# Designing a nanobody against a CheW-like domain

The target is a CheW-like domain-containing protein from Cyanophyceae.

Target sequence: MATGSLRATEYFHVELPRGVNVAIPLDQTAEVLSLQARDICLIPGVSPALLGISNQRGRLLWMLDLLQLLGLNHPSGQTTNERLTALVVREATPQQPRQFACIVSRLRGIMSVLPDQLQPVPKRLQREVRQYLAGFVQMERLPILLLNIEAIFQAVARSPLSSSALSL

Starting nanobody, numbered sequentially rather than by an antibody scheme: EVQLVESGGGQVETGGSLRLSCQASGSLANALLEAWFRQRPGKEREFVATIVTEDGSTTYGSSVKGRFTISRDNAKSTVYLQMNSLKPEDTAVYYCYAIAIGFSSWGQGTQVTVSS

This is the structural model for those sequences.
């Protein structure tokens, strides 16, 4: 019954490095990966937010730095050679959805968000970054940034090298 | 191939209690996060409860908070959902979900029916 149709959408609550909290739609997450930074093949000429390509069980997968994409990472904030945890994210499309993986510090849980709880993206964020956000929610004193996954895929697809790699 | 097997569903009267169990095989015995969802008749699947393996923290859907409790038995690699003060609107198929290094998986579901 859709009357009062403010149905909650479920998200993974994810902590990125430096304690930045984001939410990613549950139905657009596929798996968690464990890899080492040396397993990422750097690709020159692409956006700094694209760390490179990793071979995951025979599948090539772009590794994305969400902090860099959101303008929250300092250039010297490189990942170490230790083990990395990444979350694989997919497009909402039902036909051959594209995927990327993003480096995360930990999974914090699952949260339900009603549309009424979603606050507009903070104006203090730069315009380029705001396009990657669907909004935010405040959990006690913790702001959680809801990602606009489709906008992120569109930005990645605009790079000719990254678009070709995703199609291979 | 990791499987999640739910058990403990059945019929119960309003106000009653049930305990659901979800046991993982293989690598999901070491899941990073486990959860329960439910699908009520004619509705989309909705979140019920989750537990994070690392710190044991839990979160509940608003319609079940205070009545349901998720817990974990690390020795048995089993997650439980204790459901108290059941209402007819809790009638649903309940699904166990887990996410671990390498994949995520859903159980087959167990029916819970709460009679008036």
């Amino acid at each position: 019954m859709a009357t009062g149709s403010l149905r909650a959408t479920e998200y993974f609550h994810v902590e990125l490095p430096r304690g930045v909290n984001v939410a990613i739609p549950l139905d657009q997450t596929a798996e968690v990966l464990s890899l080492q930074a040396r397993d990422i093949c750097l690709i020159p000429g692409v956006s700094p937010a694209l760390l490179g390509i990793s071979n995951q069980r025979g599948r090539l997968l772009w590794m994305l730095d969400l902090l860099q994409l959101l303008g929250l990472n300092h250039p010297s904030g490189q990942t170490t050679n230790e083990r990395l945890t990444a979350l694989v994210v997919r497009e909402a499309t039902p036909q051959q959805p594209r995927q990327f993986a993003c480096i995360v510090s930990r999974l914090r849980g699952i949260m339900s968000v009603l549309p009424d709880q979603l606050q507009p993206v903070p104006k203090r964020l730069q315009r380029e970054v705001r396009q990657y956000l669907a909004g935010f929610v405040q959990m006690e004193r913790l702001p959680i940034l809801l990602l606009n996954i489709e906008a992120i895929f569109q930005a990645v697809a605009r790079s000719p090298l990254s678009s070709s790699a995703l199609s291979l | 191939e990791v499987q999640l097997v739910e058990s403990g569903g059945g019929q119960v009267e309003t106000g009653g209690s049930l305990r659901l169990s979800c046991q993982a095989s293989g690598s999901l015995a070491n899941a990073l996060l486990e959860a329960w969802f439910r699908q009520r008749p004619g509705k989309e699947r909705e979140f019920v409860a989750t537990i994070v393996t690392e710190d044991g923290s839990t979160t509940y859907g608003s319609s079940v908070k205070g009545r349901f409790t998720i817990s974990r038995d690390n020795a048995k690699s089993t997650v439980y959902l204790q459901m108290n003060s059941l209402k007819p609107e809790d009638t649903a198929v309940y699904y166990c979900y887990a996410i671990a290094i390498g994949f995520s998986s859903w159980g087959q579901g167990t029916q819970v029916t709460v009679s008036s």

All structures and binding effects described here are computed estimates, which only experiments could confirm.

## Round 1: S57Y and I99Y

With S57Y in CDR2 and I99Y in CDR3, the nanobody ranks far worse than the starting design, which remains the template, the best design so far. Binder Ser57 only grazes target Arg108, whereas Ile99 packs against target Phe12, Glu31 and Val32. The variant cannot be placed with confidence. Tyrosine may be too bulky for the space Ile99 fills, but either substitution could be responsible.

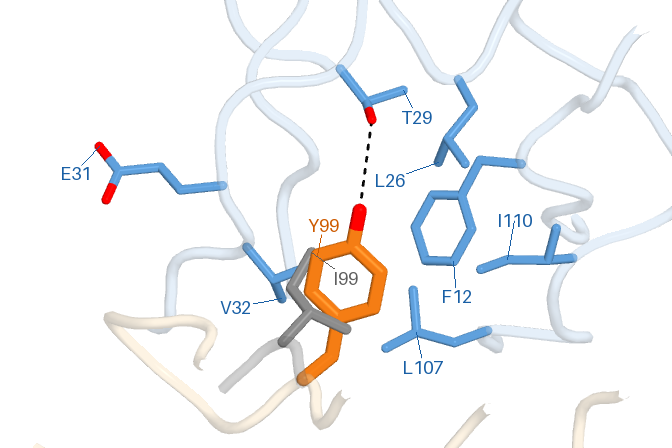
I99Y near target Phe12, Glu31 and Val32, with the old side chain in gray, the new one in orange and target residues in blue. The close-ups each come from a single predicted structure, whose polar contacts are dashed; the text counts only contacts that most of the models share.

## Round 2: E54M

E54M in CDR2 is far inferior by the score and is discarded. Binder Glu54 has only marginal contact with target Arg106, and the methionine variant has no reliable pose. Losing a negative charge near arginine could matter, although so faint a contact hardly explains so large a drop.

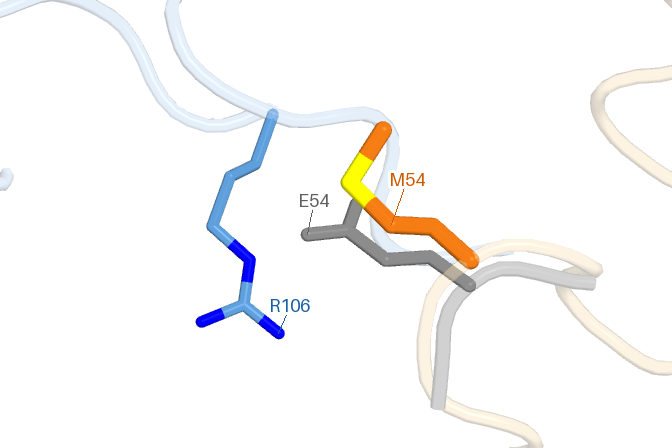
E54M beside target Arg106.

## Round 3: A100V

A100V in CDR3 ranks worse, so the template stands. Binder Ala100 just brushes target Val32, and with valine the binding pose becomes uncertain. Valine branches close to the backbone, which may restrict the shape this loop can take.

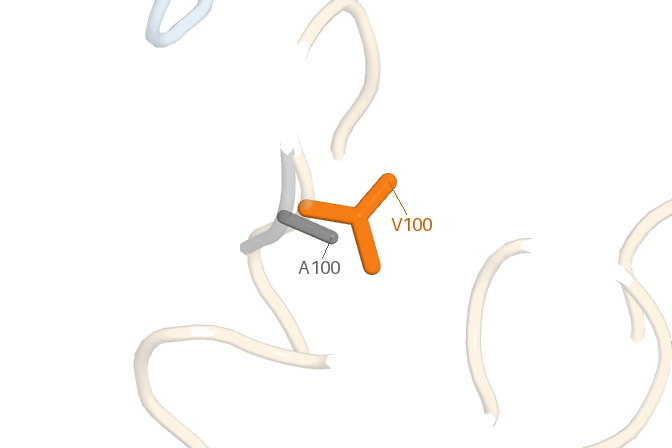
A100V, with no target residue close enough to be drawn.

## Round 4: F103N

Substituting F103N in CDR3 leaves the ranking about the same and is not adopted. Binder Phe103 scarcely meets target Glu31, and asparagine makes no lasting contact. Elsewhere, binder Val52 gains packing on target Arg108, while Ser104 loses its hydrogen bond to the backbone of target Ala30. The aromatic ring appears to contribute little.

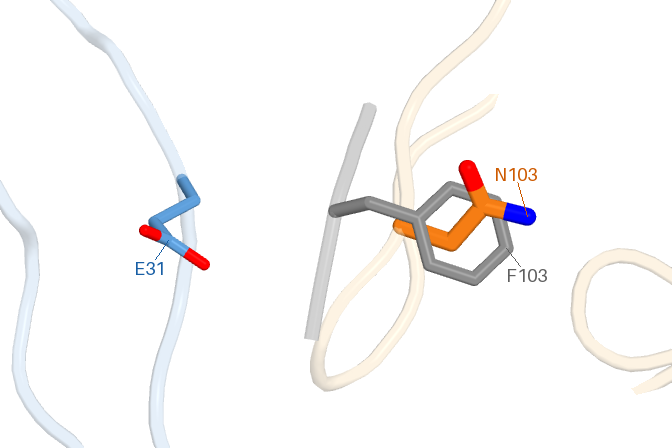
F103N beside target Glu31.

## Round 5: A100G

A100G in CDR3 is far superior by the score and becomes the template. Where alanine only brushes target Val32, Gly100 forms a backbone-to-backbone hydrogen bond with it, and binder Trp106 gains packing on target Leu26.

Val32 lies in a strand, and an exposed strand edge offers backbone groups for pairing. Glycine, small and flexible, plausibly helps CDR3 settle against it. That reading also fits the poorer result with valine.

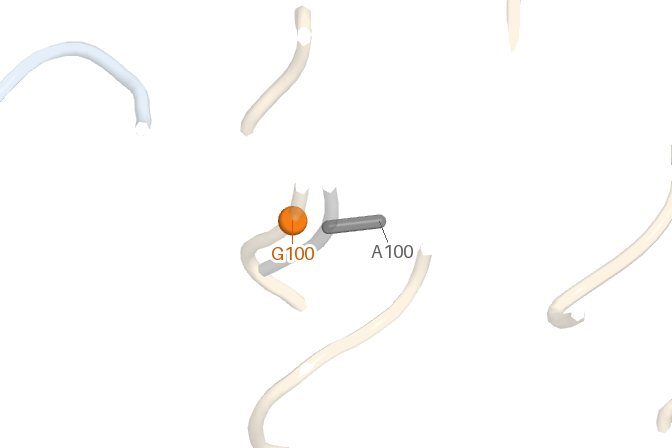
A100G, with no target residue near enough to appear.

## Round 6: T59S and I101D

Together, T59S in CDR2 and I101D in CDR3 rank about level with the template, which is kept. Binder residue 59 grazes target Ile110 as either threonine or serine. Ile101 packs on target Val32 and Ser34, while aspartate only skims these, Leu33 and Arg57. Binder Leu32 gains target Leu107, and Tyr97 shifts from target Phe12 to Ile110. Hydrophobic packing at 101 seems dispensable here, though the other changes may compensate.

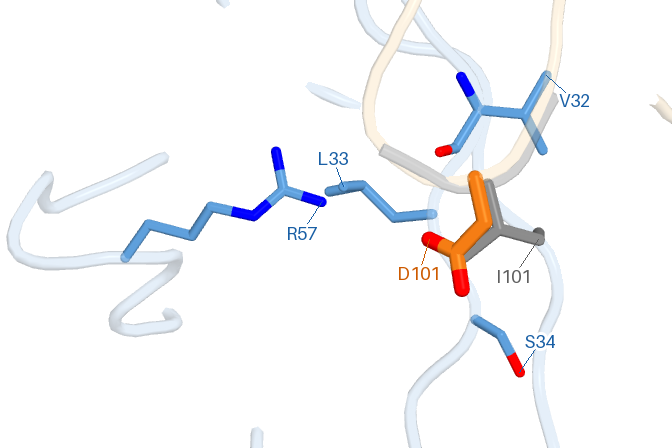
I101D near target Val32, Leu33, Ser34 and Arg57.

## Round 7: L33K

The CDR1 substitution L33K ranks far worse and is dropped. Binder Leu33 rests on target Phe12, Gly109 and Ile110, and no dependable pose emerges with lysine. This patch is nonpolar, so the likely cost is burying a charge that has no partner to replace the surrounding water.

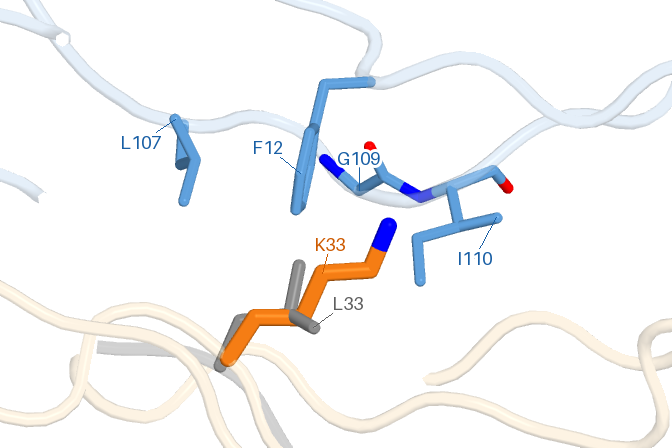
L33K laid onto the earlier design's pose, near target Phe12, Leu107, Gly109 and Ile110.

## Round 8: S104R

S104R in CDR3 ranks better and joins Gly100 in the template. Serine hydrogen-bonds to the backbone of target Ala30. Arginine keeps that bond, adds one to the backbone of Thr29 and packs on Ala30. Its length and hydrogen-bond donors probably suit these backbone groups well enough to offset the like charge of nearby target Arg90.

Binder Leu32 also gains target Leu107. The improvement comes despite losing the Gly100 bond to target Val32, Ile99 packing on target Glu31 and Trp106 packing on target Leu26.

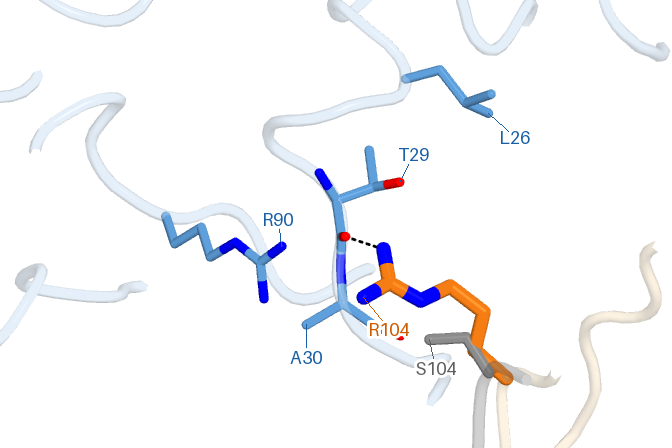
S104R among target Leu26, Thr29, Ala30 and Arg90.

## Round 9: I101A and G102S

The CDR3 pair I101A and G102S is far inferior by the score, and neither is retained. Alanine gives up the packing of Ile101 on target Val32 and Ser34, keeping only a light touch on Val32. Ser102 preserves glycine's backbone bond to Val32 and adds a hydrogen bond to target Arg57, while binder Ile99 regains target Glu31. Lost packing or lost glycine flexibility could outweigh these gains, but the pair does not separate them.

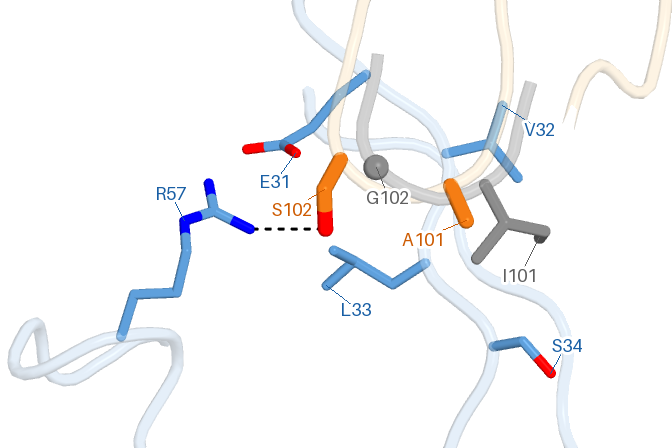
G102S and I101A near target Val32, Ser34 and Arg57.

## Round 10: V52D

With V52D in CDR2, the design ranks far worse, leaving the template unchanged. Valine lies lightly against target Leu107, Arg108 and Gly109, whereas aspartate forms a salt bridge with target Arg106. Bridges also appear from binder Asp55 to Arg106 and from binder Glu44 to target Arg7. These contacts do not explain the drop. One possibility is that removing water from Asp52 costs more than its bridge returns.

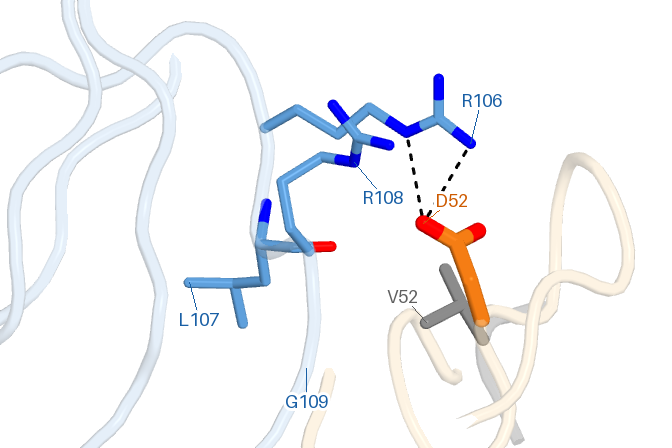
V52D beside target Arg106, Leu107, Arg108 and Gly109.

## Round 11: F103G

F103G in CDR3 makes little difference to the score and is not carried forward. Phenylalanine has no persistent contact in this template, and glycine barely reaches target Ala30 and Glu31. The salt bridges of binder Glu44 and Asp55 appear again without evident benefit. As with asparagine, the result suggests that side chain 103 matters little.

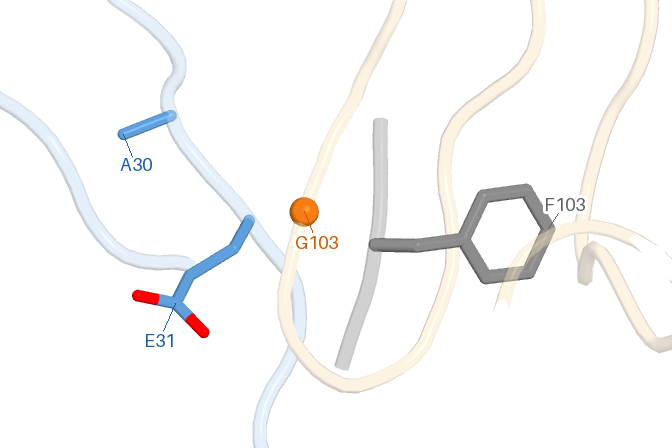
F103G near target Ala30 and Glu31.

## Round 12: G102Y and R104H

Combining G102Y and R104H in CDR3 gives a design that ranks worse and is set aside. Tyr102 keeps the backbone bond to target Val32, packs on target Leu33 and Arg57, and hydrogen-bonds to Gln56 and the Ser34 backbone. His104 packs on target Ala30 and Glu31 but lacks arginine's bonds to the Thr29 and Ala30 backbone.

Binder Gly100 recovers its bond to Val32, Glu44 packs on target Arg7, and Phe37 loses target Glu10. Losing arginine's bonds may outweigh tyrosine's additions, although neither substitution is isolated.

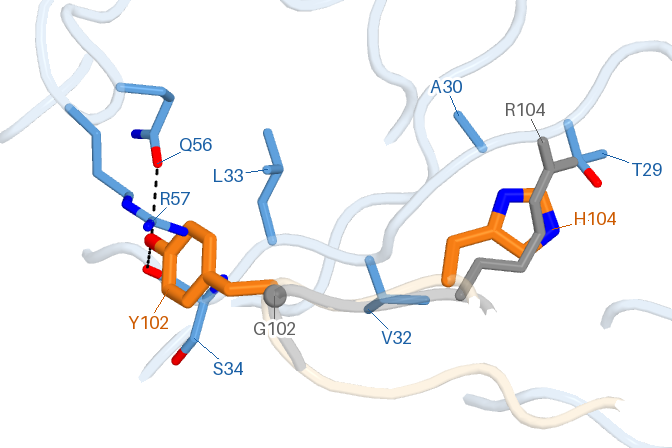
G102Y and R104H near target Thr29, Ala30, Val32, Leu33, Ser34, Gln56 and Arg57.

## Round 13: T53V

The ranking is essentially unchanged by T53V in CDR2, and the template keeps threonine. Neither residue holds a steady contact with the target, though binder Glu44 gains packing on target Arg7. Exchanging a hydroxyl for a methyl preserves the shape, and apparently matters little here.

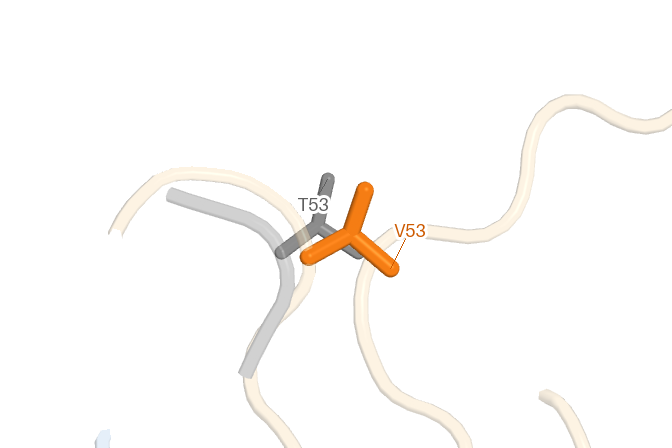
T53V, with no target residue close enough to be shown.

## Round 14: I101F

I101F in CDR3 scores about the same as the template and is not taken up. Phenylalanine retains isoleucine's packing on target Val32 and Ser34 and extends it to target Leu33. There seems to be room for a ring, but extra nonpolar surface brings no predicted gain in binding.

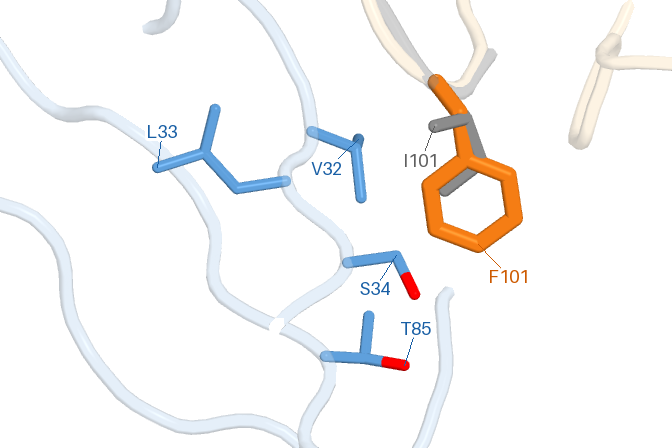
I101F near target Val32, Leu33, Ser34 and Thr85.

## Round 15: L33T and R104E

L33T in CDR1 with R104E in CDR3 is far inferior by the score, so both are discarded. In the template, binder Leu33 packs on target Gly109 and Ile110, and Arg104 bonds to the backbone of target Thr29 and Ala30. The variant has no trustworthy pose. Threonine offers less nonpolar surface, and glutamate, although opposite in charge to target Arg90, cannot donate arginine's hydrogen bonds. Either loss might suffice.

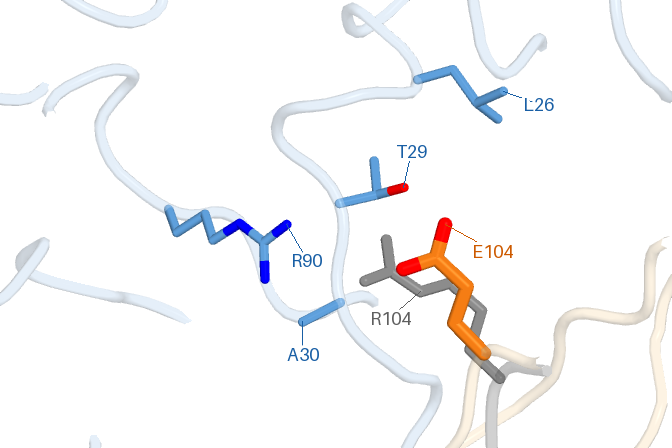
R104E laid onto the earlier design's pose, near target Leu26, Thr29, Ala30 and Arg90.

## Round 16: L32A and I101E

L32A in CDR1 and I101E in CDR3 together rank better, and both enter the template. Binder Ala32 keeps leucine's packing on target Val32 but releases target Leu107, which binder Val52 picks up. Glu101 trades isoleucine's packing on Val32 and Ser34 for packing on target Leu33 and a backbone bond to Val32. Binder Gly102 loses its own bond to Val32, and Glu44 packs and forms a salt bridge with target Arg7.

The backbone pairing thus shifts along CDR3, perhaps to a better fit. Glu101 shows no salt bridge, and neither substitution can be credited alone.

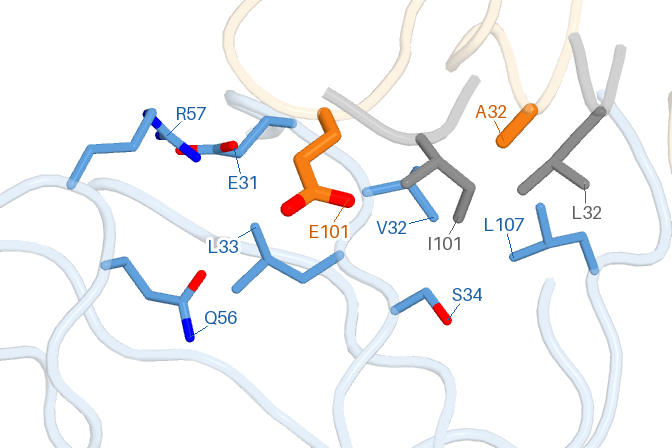
I101E and L32A near target Val32, Leu33, Ser34 and Leu107.

## Round 17: G100A and E101I

Restoring the starting CDR3 residues with G100A and E101I ranks far worse, so Gly100 and Glu101 stay. Residue 100 has a backbone bond to target Val32 both before and after, showing that this bond does not require glycine. Ile101 returns to packing on Val32 and Ser34 and lacks the backbone bond of Glu101.

Binder Ile99 loses target Thr29 and Ala30, Thr59 loses a bond to the backbone of target Ile110, and Val52 gains target Arg108. The two reversions probably disturb how the whole loop sits.

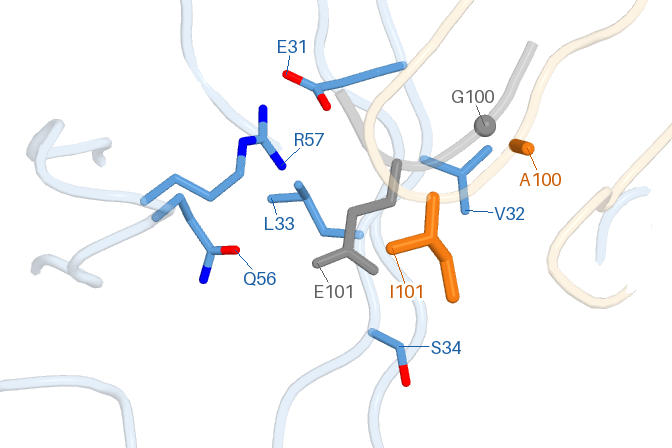
E101I and G100A near target Glu31, Val32, Leu33 and Ser34.

## Round 18: D55E

D55E in CDR2 is neither superior nor inferior by the score to any clear degree, and Asp55 is kept. Both acids form a salt bridge with target Arg106, so this contact appears to tolerate the extra length. Binder Thr59 loses its bond to the backbone of target Ile110 at no apparent cost.

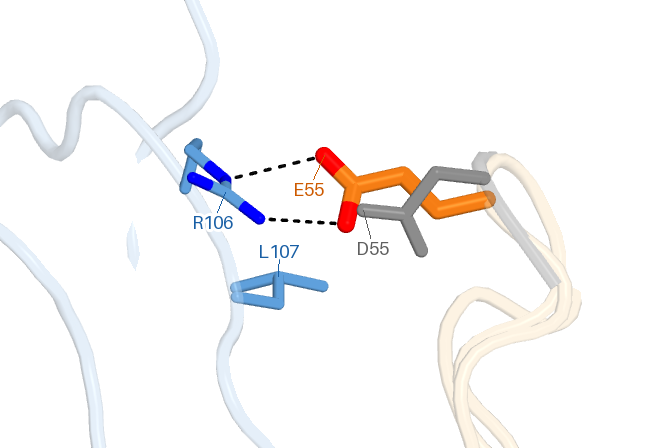
D55E beside target Arg106 and Leu107.

## The resulting design

The best design is the template from round 16, carrying L32A, A100G, I101E and S104R. It ranks far better than the start, and its interface is predicted with confidence.

Final sequence: EVQLVESGGGQVETGGSLRLSCQASGSLANAALEAWFRQRPGKEREFVATIVTEDGSTTYGSSVKGRFTISRDNAKSTVYLQMNSLKPEDTAVYYCYAIGEGFRSWGQGTQVTVSS

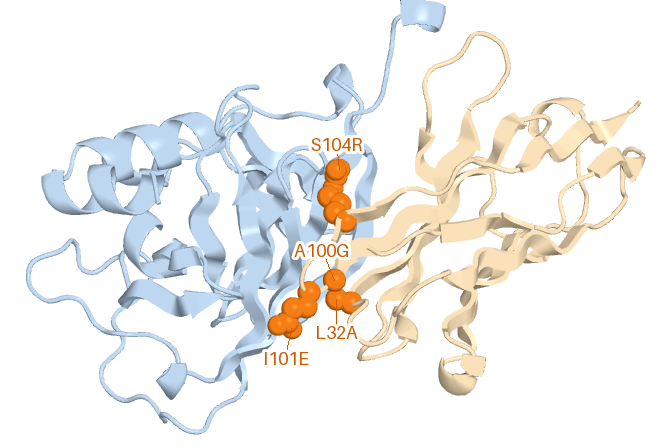
The whole final complex, with the target in pale blue, the binder in pale orange and side chains that differ from the start as orange spheres.

## What this target wants from a binder

The predictions favor a CDR3 that pairs with the backbone of target Val32, here through Gly100 and Glu101. Glycine is preferred at 100, and glutamate at 101 does well in combination with Ala32. Arginine is favored at 104, where in the final model it bonds to the backbone of target Leu26 and Thr29 and forms a salt bridge with target Asp27.

They also favor nonpolar cover for target Phe12, Leu26, Leu107 and Ile110, supplied by binder Leu33, Val52 and Ile99 and by framework Phe37, Phe47 and Tyr97. The framework residues are never varied, so their role rests on modelled contacts alone. Acidic binder residues 44 and 55 meet target Arg7 and Arg106, with either acid serving at 55. Positions 53 and 103 tolerate the substitutions tried.

The predictions argue against lysine at 33, aspartate at 52, methionine at 54 and valine at 100. Tyrosine at 57 or 99 and replacements for Gly102 or Arg104 are also suspect, though tested only in pairs. Added salt bridges or bulk do not by themselves improve predicted binding, and the fit of CDR3 along the target backbone appears to matter more.